Nanobody substitutions against a HEPN domain-containing protein

The target is a HEPN domain-containing protein: MVATDRVKEIFTDARSLQDDALRRLDQGDIRDAAEKAWCATRRATDDLAVARTGEEPHTTARTSNDDDALASRDNSIKPLVGRYYSRISQLHGSCFYDGICNEETERRIHQTIDYIRDAEALTA

The starting nanobody, numbered sequentially rather than by an antibody scheme, is: QVQLQESGGGLVQPGGSLRLSCAASGFTSDNYIESWVRQAPGEGREWVSDILYDGSYRFYADSVKGRFTIARDNVKNTLYLLMDSLKSDDTAVYYCARIVVSDDYYKLTSRHWGQGTQVTVSS

Predicted complex (target, then binder):
């Protein structure tokens, strides 16, 4: 009970960013929605790192390094790290930066809540 | 000056194979994701494949999964796309691209593109 409530509290900002992403998608702003979904992804990844190590990364490069370190110690994290890298490439790079946004981009935006849930589950 | 330069395109028959290369120069970051992106005539750009800088994660579009292989030679600083079982739908200009991860929280990445190489699949 207490650990579950504490874990949900840590991930609150990631969920708020995902809510923002869905609002921007509803408004037709797919590039902004993709960036918010990427921000939610990064925040959830940082929250997992904080829960496991006690240190919060402050840059995207640091977040990536912390993901890699966690995956090297725990094989159950590897699928999440793969999704992390796919999301930086497809949401932040291709859609937000390049304007290459499509049906797959929209699916990834909607699936961001699943990423957050899976990251939260890996804190246990 | 950062630069990505593709090569290896050409004309090939359906069912054939090609290997594309992308030579990178001038980059100083060691944390990046490289991509192949293609653009067929009259179409928008379509993502094909990604690879992480150390080769540990590789991703493919459903349209090429099982037929294309992304690879990287870190000694030569060269990205490859090995294309097998080519179909007419694979006809496109193929671009390599790199997303470089920034240390700055609000300058998250920088995005770089090559000039493209033409692949034509026709009988």
């Amino acid at each position: 009970m207490v650990a579950t409530d504490r874990v949900k509290e840590i991930f609150t900002d990631a969920r708020s960013l995902q809510d923002d992403a869905l609002r921007r998608l509803d408004q037709g702003d797919i590039r902004d929605a993709a960036e918010k979904a990427w921000c939610a992804t990064r925040r959830a990844t940082d929250d997992l790192a904080v829960a496991r190590t006690g240190e919060e990364p402050h840059t995207t490069a640091r977040t990536s390094n912390d993901d890699d370190a966690l995956a090297s110690r725990d094989n159950s994290i590897k699928p999440l790290v793969g999704r992390y890298y796919s999301r930086i490439s497809q949401l932040h790079g291709s859609c937000f930066y390049d304007g290459i946004c499509n049906e797959e981009t929209e699916r990834r935006i909607h699936q961001t809540i699943d990423y957050i849930r899976d990251a939260e589950a890996l804190t246990a | 000056q950062v630069q990505l330069q593709e090569s290896g395109g050409g004309l090939v028959q359906p069912g054939g194979s090609l290997r594309l290369s992308c030579a990178a120069s001038g980059f100083t970051s060691d944390n990046y994701i490289e991509s192949w992106v293609r653009q067929a005539p009259g179409e928008g750009r379509e993502w094909v494949s990604d690879i992480l800088y150390d080769g540990s994660y590789r991703f493919y579009a459903d349209s090429v999964k099982g037929r294309f292989t992304i690879a990287r030679d870190n000694v030569k600083n060269t990205l490859y796309l090995l294309m097998d079982s080519l179909k007419s739908d694979d006809t496109a200009v193929y671009y390599c691209a790199r997303i470089v991860v920034s240390d700055d929280y609000y300058k998250l990445t920088s995005r770089h593109w090559g000039q493209g190489t033409q692949v034509t699949v026709s009988s």

All structures and outcomes here are computed predictions, not measurements.

1. Incorporating N31R is predicted to boost affinity. In CDR1, N31 only grazes target A61, S64 and N65. Arginine packs against S64, hydrogen-bonds to target N65 and Y85, and forms a salt bridge with target D68. Its length and charge probably let it engage partners that asparagine cannot. This variant becomes the current lead.

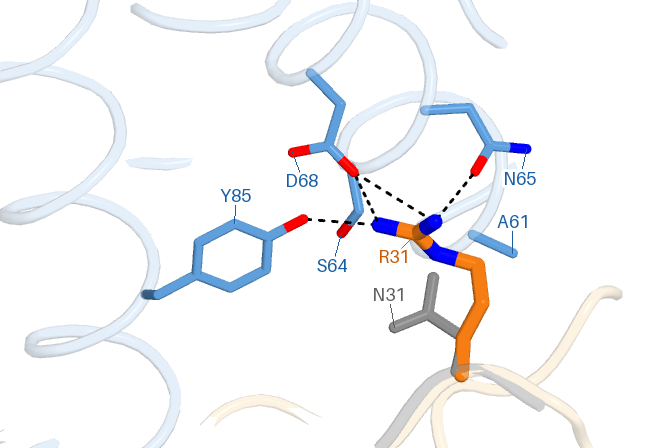
N31R beside target A61, S64, N65, D68 and Y85, with the old side chain gray, the new one orange and target residues blue. Throughout, dashed lines are the polar contacts of just the one model drawn; the description keeps to bonds found in a majority of the models.

2. The D103N, Y105K, R111T variant is predicted to bind more weakly than the current lead. Of these CDR3 residues, N103 rests on target A61, while position 105 still has no lasting partner. T111 gives up arginine's packing on target Y97 and its salt bridge with target D98, and the pose shifts. The lost charge pair is a plausible cause, though it is not tested alone.

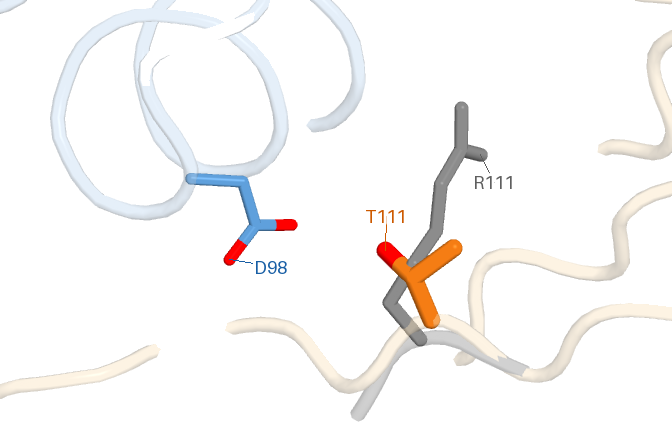
R111T near target D98, with the old binder laid onto the new pose.

3. After Y53W, the binder is expected to roughly match the current lead in affinity. In CDR2, Y53 brushes target D68, whereas tryptophan lies against target Y85. Binder Y57 loses its own contact with Y85, so one ring may simply replace another. Binder D62 gains bonds to target E104 and R107 without a net benefit, and Y53 stays.

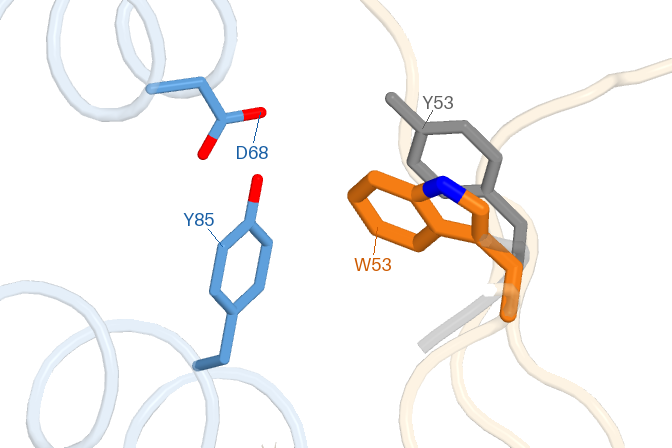
Y53W with target D68 and Y85.

4. Variant Y57L, L108I, T109V behaves in the model as a compromised binder. In CDR2, L57 keeps tyrosine's contacts with target V81, G82 and Y85. In CDR3, I108 gains packing on target H92, while V109 loses threonine's light touch on target H92 and Y97. These small changes do not clearly explain the decline, and none is kept.

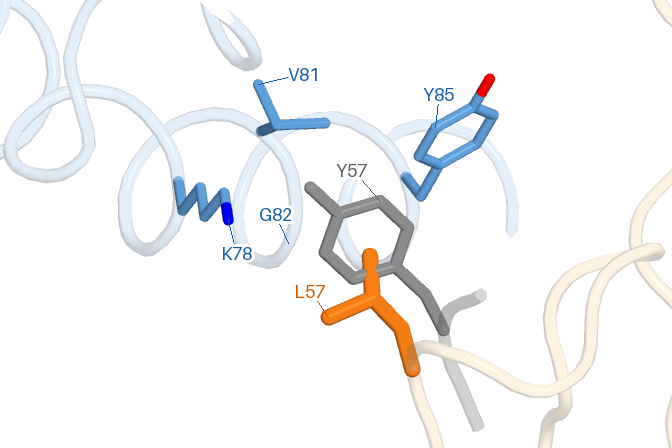
Y57L, one of three substitutions, with target K78, V81, G82 and Y85.

5. Scoring of Y57L alone places its predicted binding about level with the current lead, which is retained. Leucine still covers target G82 and Y85, though no longer V81, so a smaller hydrophobic side chain seems adequate. The previous decline therefore probably involves L108I, T109V or the combination.

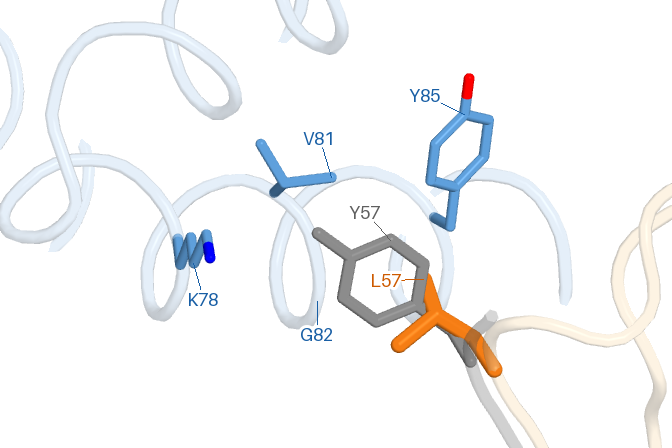
Y57L with target K78, V81, G82 and Y85.

6. Incorporating I33T, Y105D and R111K is predicted to reduce affinity sharply. In the current lead, I33 of CDR1 sits against target Y85, I88 and S89, binder R111 pairs with target D98, and binder Y105 has no stable contact. The variant cannot be placed reliably, so its contacts are unknown. A smaller, polar residue at 33 and a shorter cation at 111 might weaken two anchors at once.

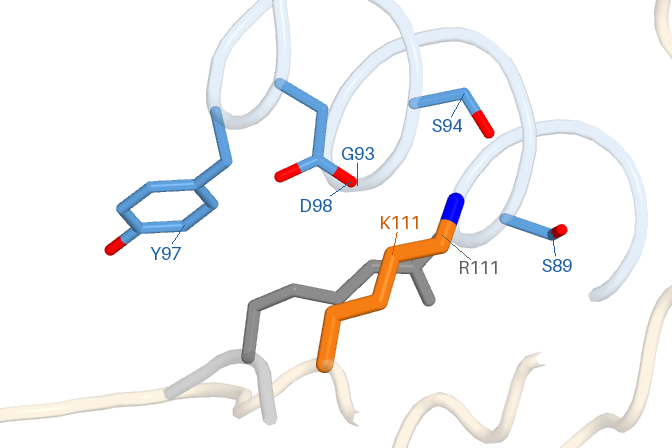
R111K with target S89, G93, S94, Y97 and D98.

7. The Y105L variant is expected to bind on par with the current lead. Leucine settles against target R42, where tyrosine has no consistent partner. The added contact brings no evident advantage, and Y105 stays.

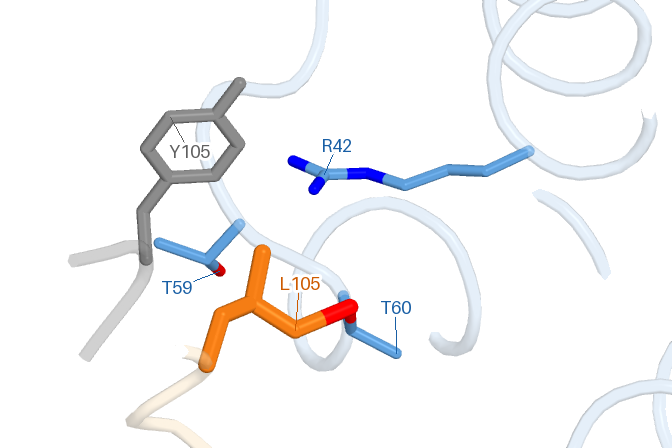
Y105L with target R42, T59 and T60, the old binder laid onto the new pose.

8. After Y105S, predicted affinity is again about unchanged. Serine only skims target T59, and is not kept. With aromatic, aliphatic and small polar side chains faring alike, binder position 105 seems to contribute little in this pose.

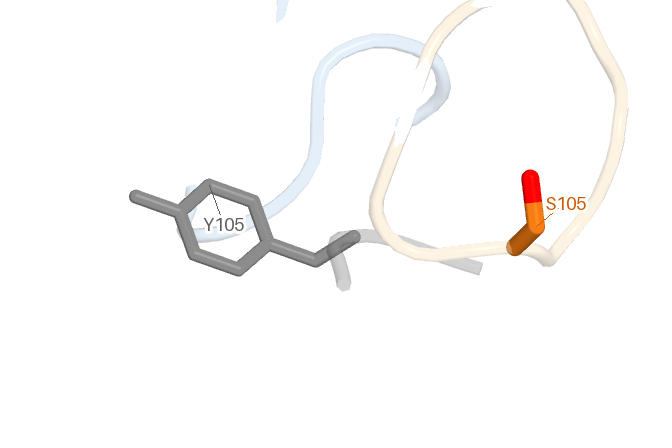
Y105S with the old binder laid onto the new pose and no target residue close enough to draw.

9. Variant Y57R, D103I, D104L is modelled as a severely compromised binder and is discarded. It puts a charge where binder Y57 covers target V81, G82 and Y85, and makes two CDR3 aspartates with little or no target contact hydrophobic. Either change could be harmful, but no trustworthy pose emerges to tell them apart.

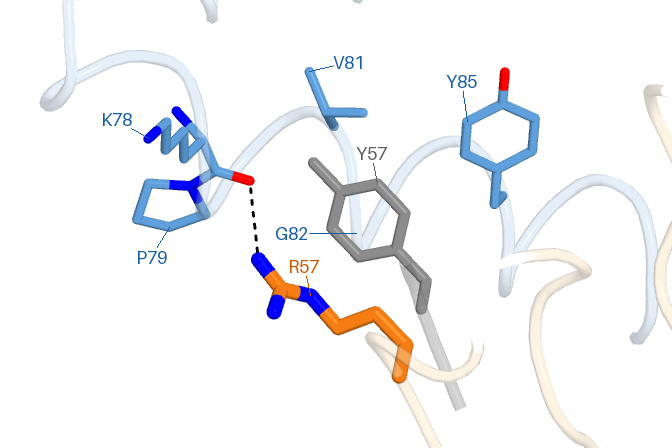
Y57R with target K78, P79, V81, G82 and Y85.

10. Scoring of I99K places its predicted binding above the current lead. In CDR3, I99 lies at the edge of contact with target I88, H92 and G93. Lysine packs against target S89 and hydrogen-bonds to its backbone, its side chain and target S94, suggesting that this polar site suits a long hydrogen-bond donor. The pose shifts: framework D62 gains contacts with target E104 and a salt bridge with target R107, while binder R31 loses its bond to target Y85. I99K joins N31R in the current lead.

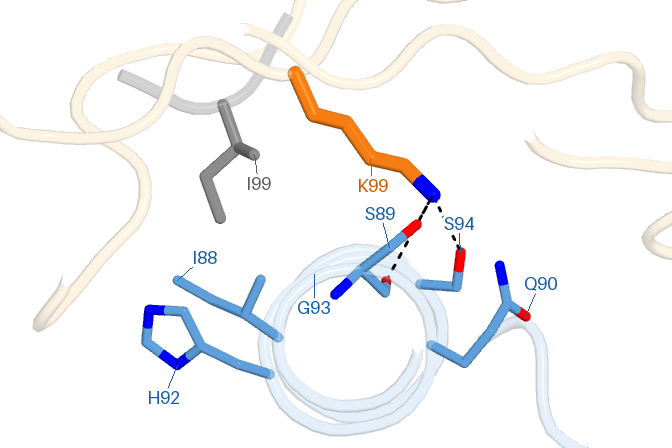
I99K with target I88, S89, Q90, H92, G93 and S94.

11. Incorporating K99N is predicted to reduce affinity greatly. Asparagine merely brushes target G93, the bonds to target S89 and S94 disappear, and the pose moves. Polarity alone appears insufficient without lysine's reach or charge, so K99 stays.

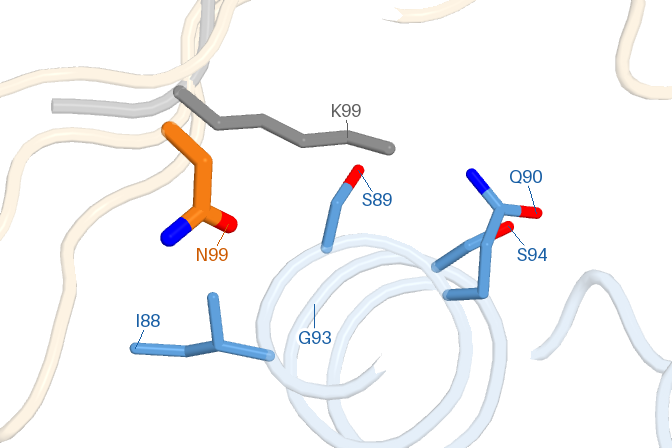
K99N with target I88, S89, Q90, G93 and S94.

12. The D103P, K107S, L108I variant is predicted to bind more strongly than the current lead. In CDR3, P103 lightly touches target R62, T63 and S64, and S107 gives up lysine's packing on target H92. Like leucine, I108 packs against target I88 and H92 and bonds to H92 through its backbone. The contacts do not explain the gain, although proline may stiffen the loop in a useful shape. All three substitutions are carried forward, with none credited individually.

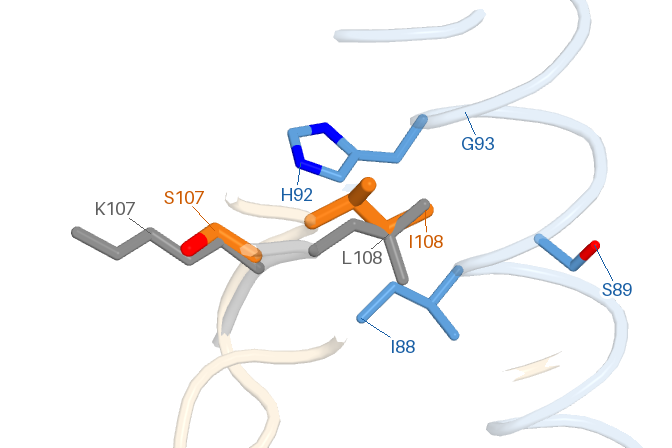
L108I and K107S with target I88, S89, H92 and G93.

13. After L52F, Y57N and I108M, the binder shows a large predicted loss in affinity. In CDR2, F52 preserves leucine's contact with target Y85, but N57 lets go of target V81 and Y85 and scarcely reaches G82. M108 trades target I88 and H92 for G93. Losing packing at two sites probably accounts for the result, and the current lead stands.

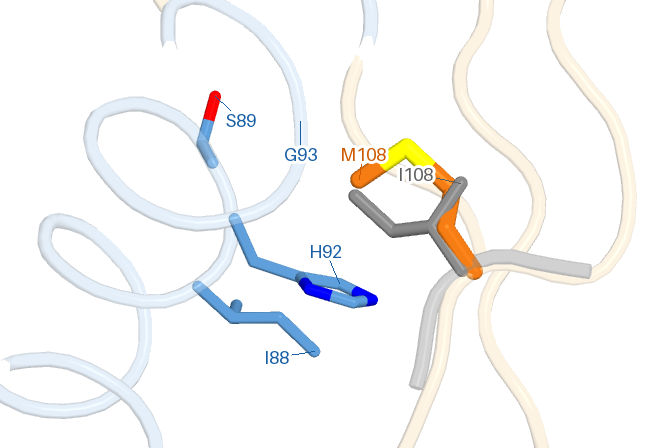
I108M with target I88, S89, H92 and G93.

14. Variant R31L, S35N, S107D behaves in the model as a much poorer binder and is dropped. L31 cannot make the hydrogen bond that R31 now donates to the backbone of target T63. N35 in CDR1 remains marginal near target S89, while D107 gains a bond to target H92. Elsewhere, binder K99 loses its bond to the target S89 backbone, and binder Y105 its hold on target Y84 and Y85. These losses apparently outweigh the new bond.

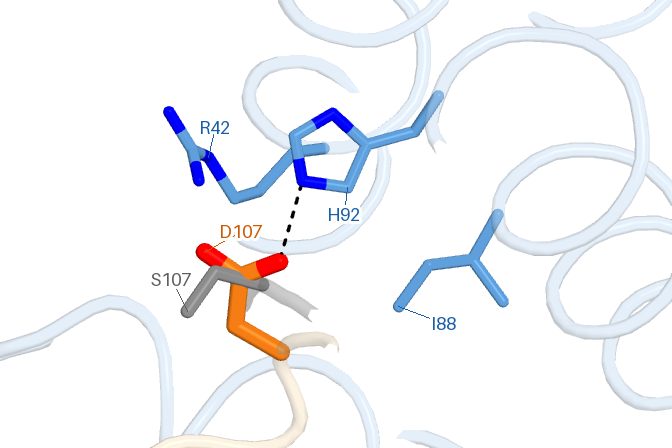
S107D with target R42, I88 and H92.

15. Scoring of K99F, Y105G and Y106S together places predicted binding below the current lead, which is kept. F99 lies against target G93 and S94 but cannot replace lysine's hydrogen bonds. G105 loses packing on target S64, N65 and Y85, and S106 loses packing on target R42 and bonds to target W38 and D46. Backbone bonds to target Y84 and R42 survive, but seemingly do not make up for the missing side chains.

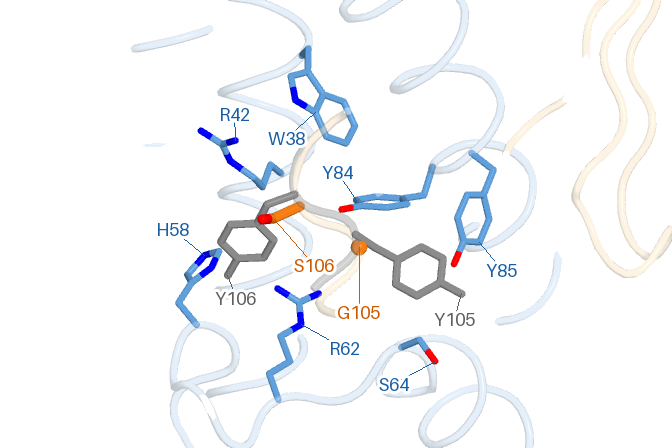
Y106S and Y105G with target W38, R42, H58, R62, S64, Y84 and Y85.

16. Incorporating I108H is predicted to reduce affinity steeply. Isoleucine sits against target I88 and H92, whereas histidine finds no stable contact. The pose shifts, and binder K99 loses its bonds to target S89 and S94. This single substitution suggests that aliphatic packing at 108 also holds the rest of CDR3 in place, and I108 stays.

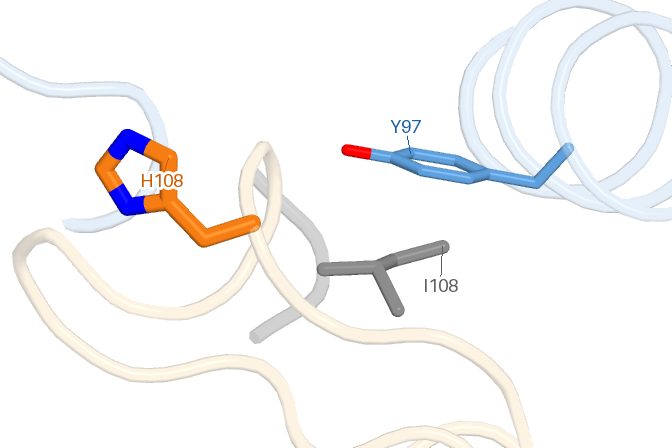
I108H near target Y97, with the old binder laid onto the new pose.

The best design overall is variant 12, which carries N31R, I99K, D103P, K107S and L108I and is predicted to bind far better than the start.

Its sequence is: QVQLQESGGGLVQPGGSLRLSCAASGFTSDRYIESWVRQAPGEGREWVSDILYDGSYRFYADSVKGRFTIARDNVKNTLYLLMDSLKSDDTAVYYCARKVVSPDYYSITSRHWGQGTQVTVSS

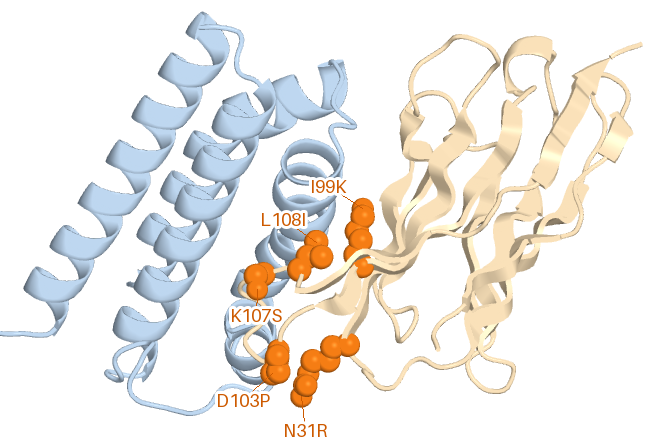
The final complex, with the target pale blue, the binder pale orange and side chains that differ from the start as orange spheres.

Against this target, the predictions favor long, positively charged hydrogen-bond donors at two binder positions: arginine at 31, beside the target loop around T63, and lysine at 99, reaching target S89 and S94. They also favor a branched aliphatic residue at 108 against target I88 and H92, and tyrosine or leucine at 57 over target G82 and Y85.

Evidence from combined substitutions is less direct, but supports keeping binder I33 against target S89, binder R111 paired with target D98, and the tyrosines at 105 and 106, both engaged in the final pose. Binder D50 bonds to target S89 and Q90, and framework R45, W47, D62 and W113 extend the modelled interface, though none of these is varied.

The predictions most clearly disfavor asparagine at 99 and histidine at 108. More tentatively, they argue against arginine or asparagine at 57, shortening R111, and stripping the aromatic side chains from positions 105 and 106.